A minibinder against a Methanobrevibacter maturase-domain protein

The starting design was a 69-residue minibinder that laid two strands and three helices against a group II intron maturase-specific domain-containing protein from Methanobrevibacter. The structures and mutational effects described here were computed from a model and have not been verified by measurement.

Target sequence: MVMYADDFVIFDQSEKAINKVFDILEPYLTKRGLVLAEDKTRITHISEGFDFLGFNCRRYNDQVSRVKPSKNSIKRFVEKVKEICKSSNGSNIGVVINKLNPVIRGTANYWRHVVSKDIFSRMDSYLWWKVYKFLLRLHPNKSKTWIKNRYYPFYYDGKHYGNWIATDPKTGKILEKMAWTPIKRYIMIKHDFSPYDKDKEEYFENRRTTFCFYTR

Starting binder: MPPRPPYALTFRIESDDLEAFYSEDFPSLLQRLDEVSSGVFVPASRRDPRVAESIRRALRGRGRVRRRR

Modelled complex:
């Protein structure tokens, strides 16, 4: 039997209220043949933070709540980059760029809606170093200057992307940077809509008073 | 604006048919929960940026201009 899963979070004022919710959930679901994954059930105070859908959600000491990429999401990205570089040893840089760029774009597009400027910068540095080490392994008998001149041209086909941008000399394709993805923390209703549009306020108000579900 | 709810219950529901769950079971579950809790319920979607905004709104408590209920 194939099992599918969805994740949920409920916020409430007290542990007592949360425990009432849990006491209803388990028997309700069991009666209907649904499974509550107990090893995935957690009660967390928001000042400690919790992970949800690849994000870490926390209220900080300045009383500001922030949503950031979770540690596990960052670890998965790092591990995927390591595997791509390792599995591409001995291949040309074009193979590495073609495999990395979709992962870079996909991850940046997911993280762009939360507090992600610092992690974009950190991951771009990580990516640069992993690709540079890949090139050192590909050319063990070439100087670092030779590698820089070959793979990090200041211009390619008259276009300037910046200093130290890894480039496939055969095609001109470049390793993309996460930081080139603009940060968008709010849902854009006309692509620049106010966060206090009356329709959105009514929608969120209804969710608070009726436990509205929100599947997509 | 009242204080933000400080506790989160995260959980996972497993099913062989999630569409049936959302159409047949979820509405009555919400009614049952409403009888005992006034919590803010956030269902999941990894590809929906509105989930992140809903979480941020539930956690919001900055001391600037606050929205009241």
């Amino acid at each position: 039997m194939v099992m599918y899963a969805d994740d949920f979070v409920i916020f409430d004022q007290s542990e007592k209220a949360i425990n009432k919710v849990f006491d209803i959930l388990e028997p309700y679901l069991t009666k209907r043949g649904l499974v509550l994954a107990e090893d995935k059930t957690r009660i967390t105070h928001i000042s400690e933070g919790f992970d949800f859908l690849g994000f870490n959600c926390r209220r900080y000491n300045d009383q500001v709540s922030r949503v950031k990429p979770s540690k596990n999401s960052i670890k998965r990205f790092v591990e995927k980059v390591k595997e791509i570089c390792k599995s591409s040893n001995g291949s040309n840089i074009g193979v590495v760029i073609n495999k990395l760029n979709p992962v870079i774009r996909g991850t940046a597009n997911y993280w762009r809606h939360v507090v992600s400027k610092d992690i974009f910068s950190r991951m771009d540095s990580y990516l640069w170093w992993k690709v540079y080490k890949f090139l050192l392994r590909l050319h063990p008998n070439k100087s670092k200057t030779w590698i820089k001149n070959r793979y990090y041209p200041f211009y390619y086909d008259g276009k300037h992307y910046g200093n130290w941008i890894a480039t496939d000399p055969k095609t001109g394709k470049i390793l993309e940077k996460m930081a080139w993805t603009p940060i968008k923390r709010y849902i854009m209703i006309k692509h620049d809509f106010s966060p206090y549009d009356k329709d959105k306020e009514e929608y969120f108000e209804n969710r608070r008073t009726t436990f509205c579900f929100y599947t997509r | 604006m009242p204080p933000r709810p400080p506790y989160a219950l995260t959980f996972r529901i497993e099913s062989d048919d999630l569409e049936a769950f959302y159409s047949e079971d979820f509405p009555s579950l919400l009614q049952r929960l409403d009888e005992v809790s006034s919590g803010v319920f956030v269902p999941a979607s990894r590809r929906d940026p509105r989930v992140a905004e809903s979480i941020r709104r539930a956690l919001r408590g900055r001391g600037r201009v606050r929205r009241r209920r």

The binder's first strand, residues 6 to 13, made backbone hydrogen bonds to target residues 6 to 12 on one side and 42 to 46 on the other. Its second strand also paired with the first of those segments. Its second helix rested against the target's Ile24, Leu25 and Tyr28, and its third covered Phe11, Ile46 and Phe52 and reached His113 and Arg185. This design was the initial baseline, and each mutant was made from, and compared with, the baseline of the moment.

Mutating the binder's phenylalanine 11 to leucine and arginine 56 to isoleucine made predicted binding much weaker. In the first strand, the phenylalanine had nestled among the target's Phe8, Ile10, Leu25 and Leu36, whereas leucine reached only Phe8 and Leu36. In the third helix, isoleucine could not reproduce the arginine's hydrogen bonds to the backbone of target His113 and Arg185. Either an underfilled hydrophobic pocket or the missing polar anchor could account for the drop.

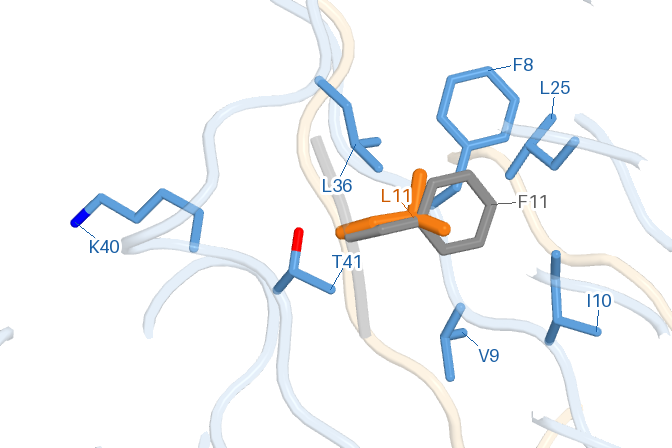
Phenylalanine 11 to leucine, with the old side chain in gray, the new one in orange, and target residues including Phe8, Ile10, Leu25 and Leu36 in blue. Dashes in these pictures mark polar contacts in a single prediction; some don't hold up in repeat predictions, and the text doesn't count them.

Changing aspartate 48 to glycine, in the loop before the third helix, was predicted to be neutral. The aspartate had no persistent partner, and glycine merely grazed the target's Tyr110 and His113, so there was apparently little to lose or gain.

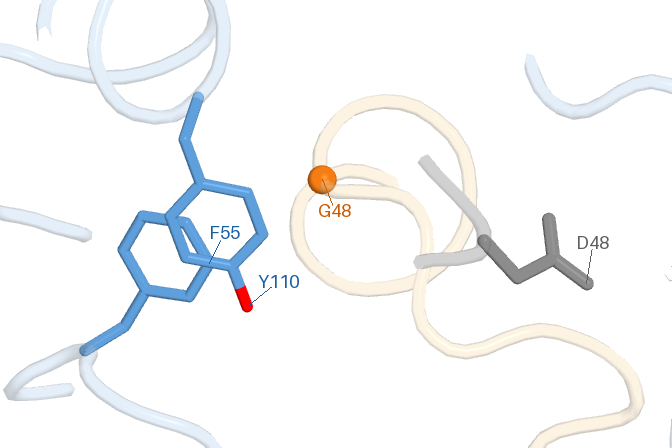
Aspartate 48 to glycine near target Phe55 and Tyr110, with the old binder superimposed on the new pose.

The mutant combining phenylalanine 21 to arginine with alanine 52 to proline ranked far lower. Phe21, in the binder's first helix, had leaned on target Leu34. The arginine lay instead along target Tyr4, Ala5 and Asp6, forming a salt bridge with Asp6, while the binder's Tyr22 stopped packing against that aspartate. Position 52 had hardly any contact to lose, but proline lacks an amide hydrogen and may have disturbed the third helix. Whichever mutation was responsible, the new salt bridge did not compensate.

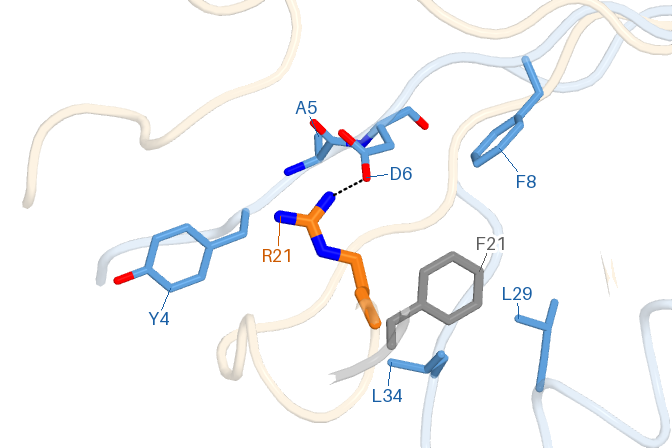
Phenylalanine 21 to arginine, with target Tyr4, Ala5, Asp6 and Leu34.

With glycine 39 changed to alanine in the second strand, computed binding stayed about level. The residue exchanged a backbone hydrogen bond to target Asp12 for bonds to Phe11 and Tyr214, and touched Phe213. Nearby, the binder's Val40 lost its backbone pairing and Phe41 gained one, suggesting that the strand had resettled into an equivalent arrangement.

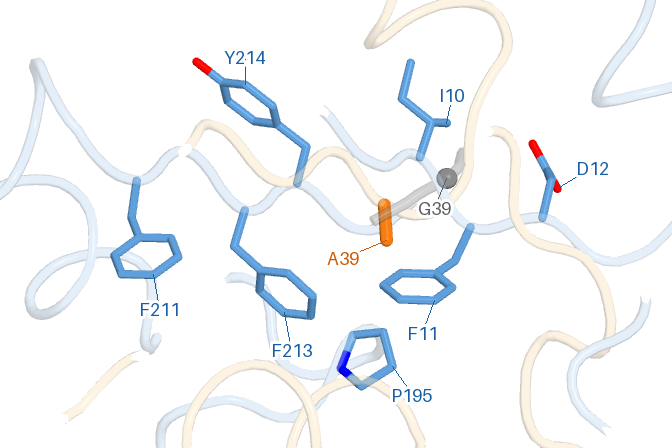
Glycine 39 to alanine, with target Phe11, Asp12, Phe213 and Tyr214.

Leucine 9 to tyrosine, in the first strand, came out far behind in the prediction. Tyrosine kept the leucine's backbone bond to target Ile10 and its contact with Ile18, and added Val21, Thr41, Arg42 and Ile43. However, the binder moved, and its Val40 and Phe41 lost their hold on target Phe11 and Phe8, respectively. The larger, more polar ring was probably accommodated at the second strand's expense.

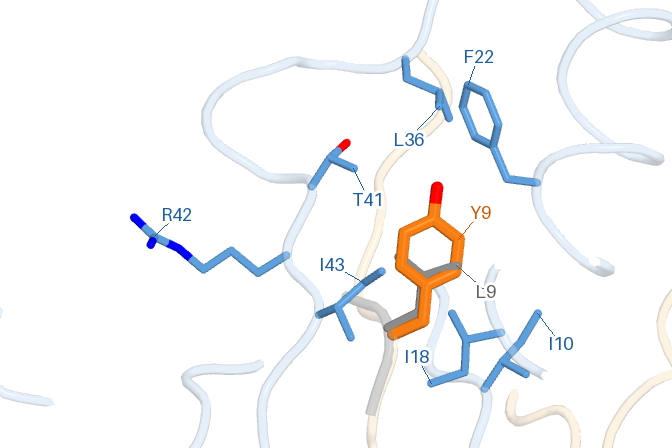
Leucine 9 to tyrosine among target Ile10, Ile18, Thr41, Arg42 and Ile43.

Aspartate 16 to methionine together with leucine 59 to tryptophan left the ranking essentially unchanged. The methionine, in the first helix, added target Met3 to an existing contact with Met1. The tryptophan, in the third helix, kept target Phe11, Ile46 and Ser65 and extended to Cys57 and Arg58. These gains may have been offset by the binder's Val42 letting go of target Val9.

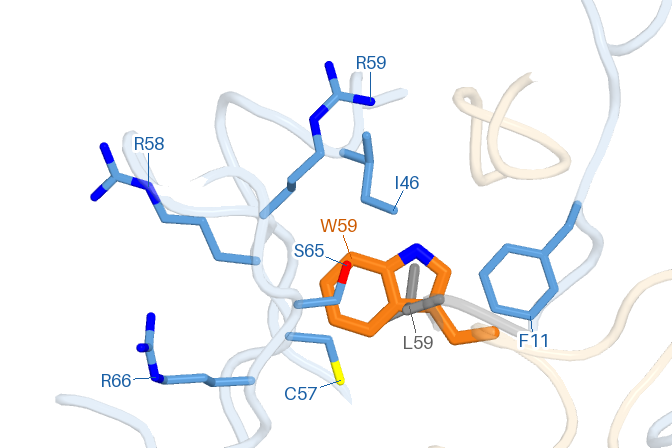
Leucine 59 to tryptophan, with target Phe11, Ile46, Cys57, Arg58 and Ser65.

Serine 28 to glutamate, in the second helix, made no real difference to predicted binding. The serine's hydrogen bond to target Tyr28 disappeared and glutamate found no lasting replacement, so that bond seems to have been dispensable.

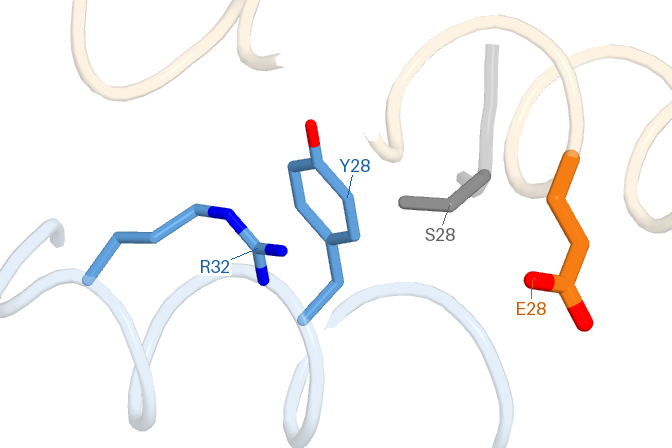
Serine 28 to glutamate beside target Tyr28 and Arg32.

Replacing arginine 50 with leucine in the third helix came out even in the prediction. Arginine had only brushed target Ile187, while leucine settled against Ile189. The hydrophobic pairing was chemically sensible but perhaps too peripheral to matter, and the binder's Leu33 lost contact with target Ile24.

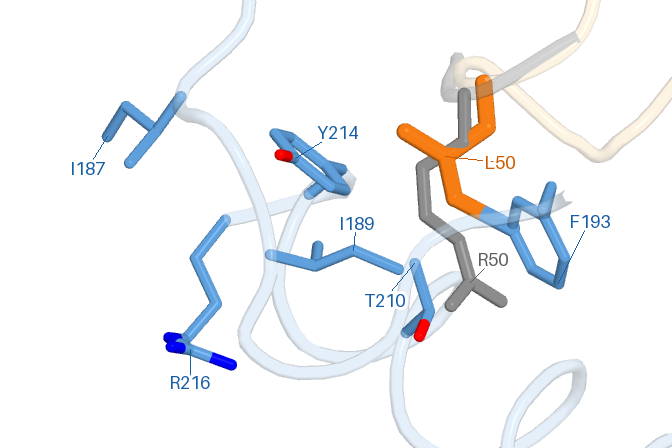
Arginine 50 to leucine near target Ile187 and Ile189.

Arginine 12 to threonine, made with serine 15 to proline, ranked higher. In the first strand, the arginine had formed a salt bridge with target Asp7 and a backbone bond with Ala37, but had also put positive charge beside Lys40. Threonine gave up those interactions and hydrogen-bonded to Asp7, and the binder's Glu14 now formed a salt bridge with Lys40. At the start of the first helix, proline traded the serine's backbone bond to target Tyr4 for packing against Met3, Tyr4 and Ala5. Relief of repulsion, threonine's preference for strands and proline's fit at a helix start are all plausible contributors, though the mutations were never separated. Both went into the new baseline.

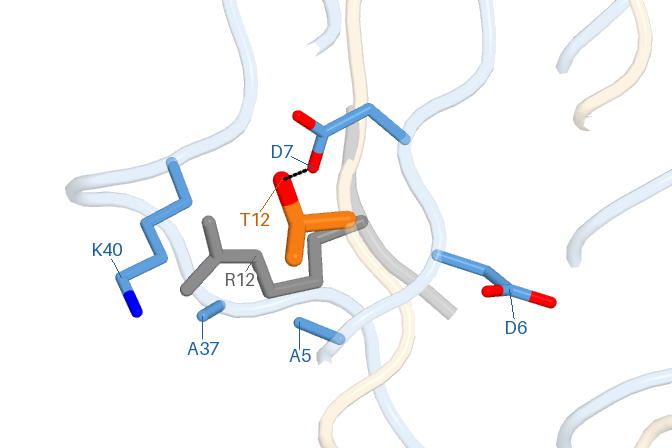
Arginine 12 to threonine, with target Asp7, Ala37 and Lys40.

Computed binding fell sharply with isoleucine 13 to alanine and glutamate 35 to histidine. At the end of the first strand, alanine preserved the backbone bond to target Asp6 but no longer reached Phe8. Position 35, in the second helix, had no stable target contact in either form. The lost hydrophobic packing is therefore the likelier cause, although an indirect effect of the histidine cannot be excluded.

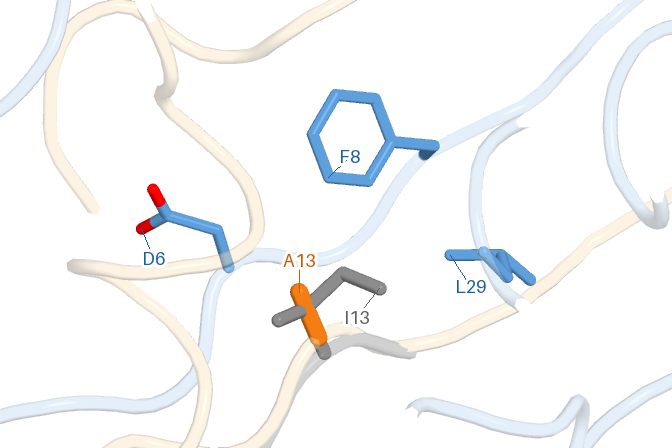
Isoleucine 13 to alanine, with target Asp6, Phe8 and Leu29.

Proline 6 to aspartate, at the beginning of the first strand, made predicted binding stronger. Aspartate retained the backbone bond to target Ile46, added one to Asp12, lay against His45 and formed a salt bridge with Arg59. It supplied both an amide hydrogen, which proline lacks, and a negative charge beside a target arginine, and either could explain the gain. This mutant became the baseline, carrying Asp6, Thr12 and Pro15.

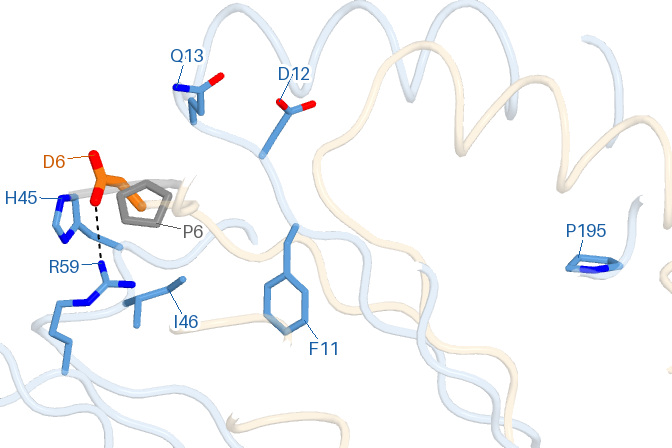
Proline 6 to aspartate, with target Asp12, His45, Ile46 and Arg59.

The pairing of proline 5 to phenylalanine with glutamate 14 to leucine was predicted to be deleterious. In the loop leading into the first strand, the proline had sat against target Phe11, Asp12 and Ile46. Phenylalanine kept Phe11 and reached Thr215 but left the other two. Just beyond that strand, leucine forfeited the glutamate's salt bridge with target Lys40. This mutant alone could not apportion the cost.

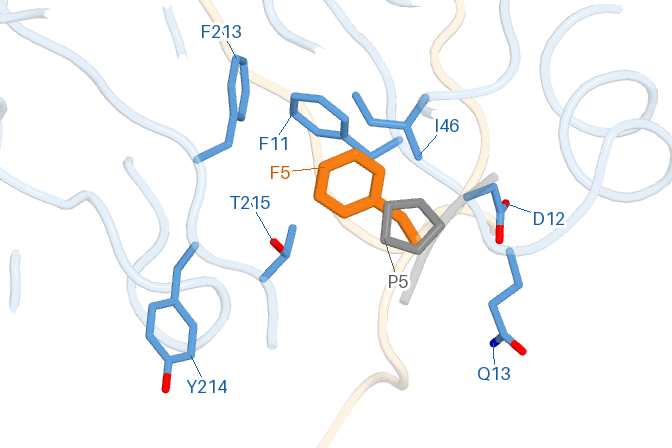
Proline 5 to phenylalanine, with target Phe11, Asp12, Ile46 and Thr215.

When proline 5 to phenylalanine was combined with arginine 32 to phenylalanine, computed binding went down steeply. Phe5 touched target Phe11, Asp12 and Gln13, again missing Ile46. In the second helix, Phe32 added target Leu25 and Tyr28 to the arginine's contact with Ile24, but the binder shifted and its Pro15 came away from target Tyr4 and Ala5. The new aromatic packing may have disrupted the fit elsewhere.

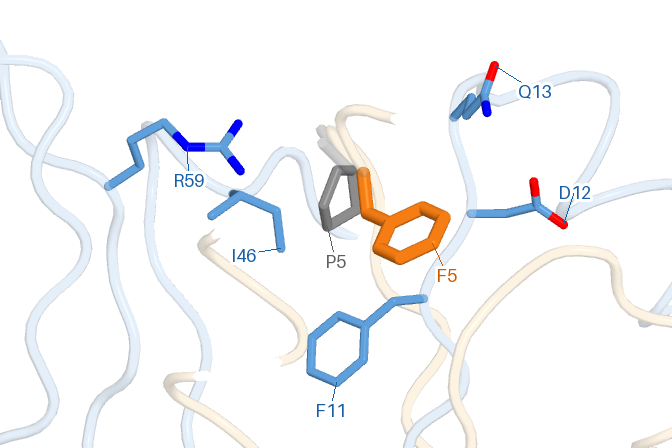
Proline 5 to phenylalanine in the mutant also changed at position 32, with target Phe11, Asp12, Gln13 and Ile46.

Proline 5 to phenylalanine on its own ranked lower. The overall pose held, but the contact with target Ile46 was absent once more, and the binder's Asp34 lost a salt bridge with target Arg216. A compact, rigid proline probably suited this loop better. By comparison, the steeper fall of the preceding mutant suggests that Phe32 added a penalty of its own, whereas Leu14 had added no obvious one.

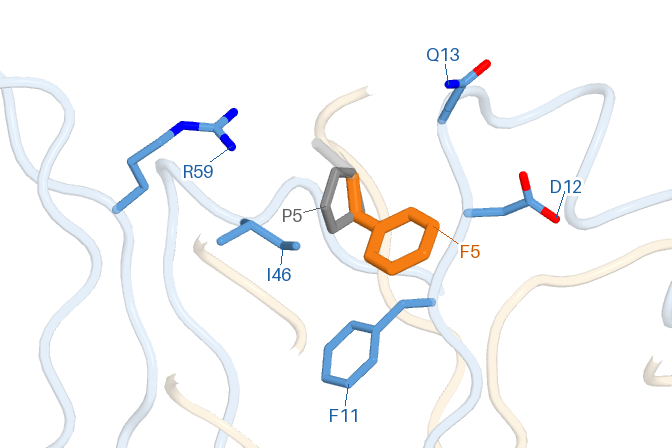
Proline 5 to phenylalanine alone, with target Phe11, Asp12, Ile46 and Arg59.

Tyrosine 7 to asparagine, in the first strand, was predicted to be strongly deleterious. The tyrosine had paired with the backbone of target Asp12 while its ring lay against Ser14, Glu15 and His45. The mutant could not be placed reliably, so its contacts are unknown, but a small polar side chain presumably could not replace that broad surface.

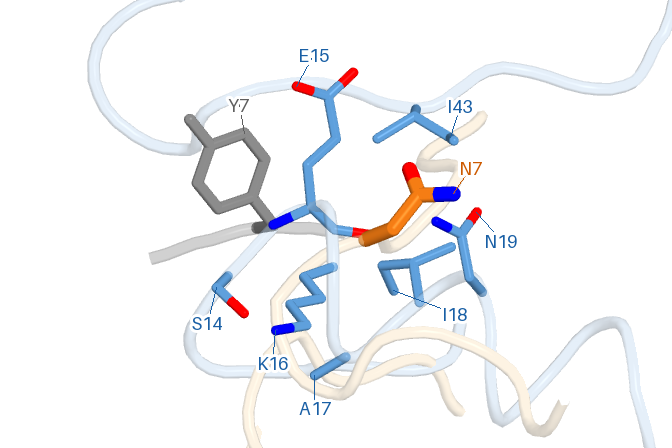
Tyrosine 7 to asparagine near target Ser14, Glu15 and Ile18, with the mutant superimposed on the baseline's pose.

The best design overall carried proline 6 to aspartate, arginine 12 to threonine and serine 15 to proline. It ranked far above the starting design, and its interface was predicted with confidence.

Final binder: MPPRPDYALTFTIEPDDLEAFYSEDFPSLLQRLDEVSSGVFVPASRRDPRVAESIRRALRGRGRVRRRR

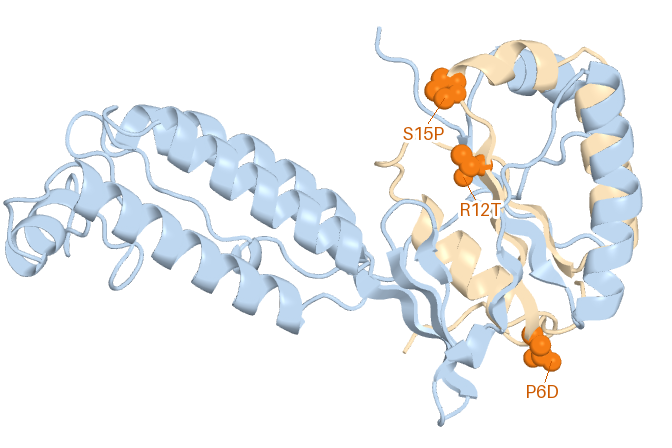
The final complex, with the target in pale blue, the binder in pale orange and the side chains that differ from the start as orange spheres.

Against this target, the predictions favor a binder built around the backbone pairing of its residues 6 to 13. They favor proline at position 5 against target Ile46, aspartate at 6 beside Arg59, tyrosine at 7 over Glu15 and His45, and leucine at 9 against Ile18. On the evidence of paired mutations only, they also favor phenylalanine at 11 and isoleucine at 13 around target Phe8, an uncharged threonine at 12 near Lys40, proline at 15, phenylalanine at 21, and arginine at 56 bonding to the target backbone. They argue against aromatic bulk at 5, 9 and probably 32, and against shrinking the first strand's large side chains. Positions 16, 28, 39, 48, 50 and 59 tolerated the changes tried without predicted benefit, and extra contacts were of little use when the binder lost others to make them.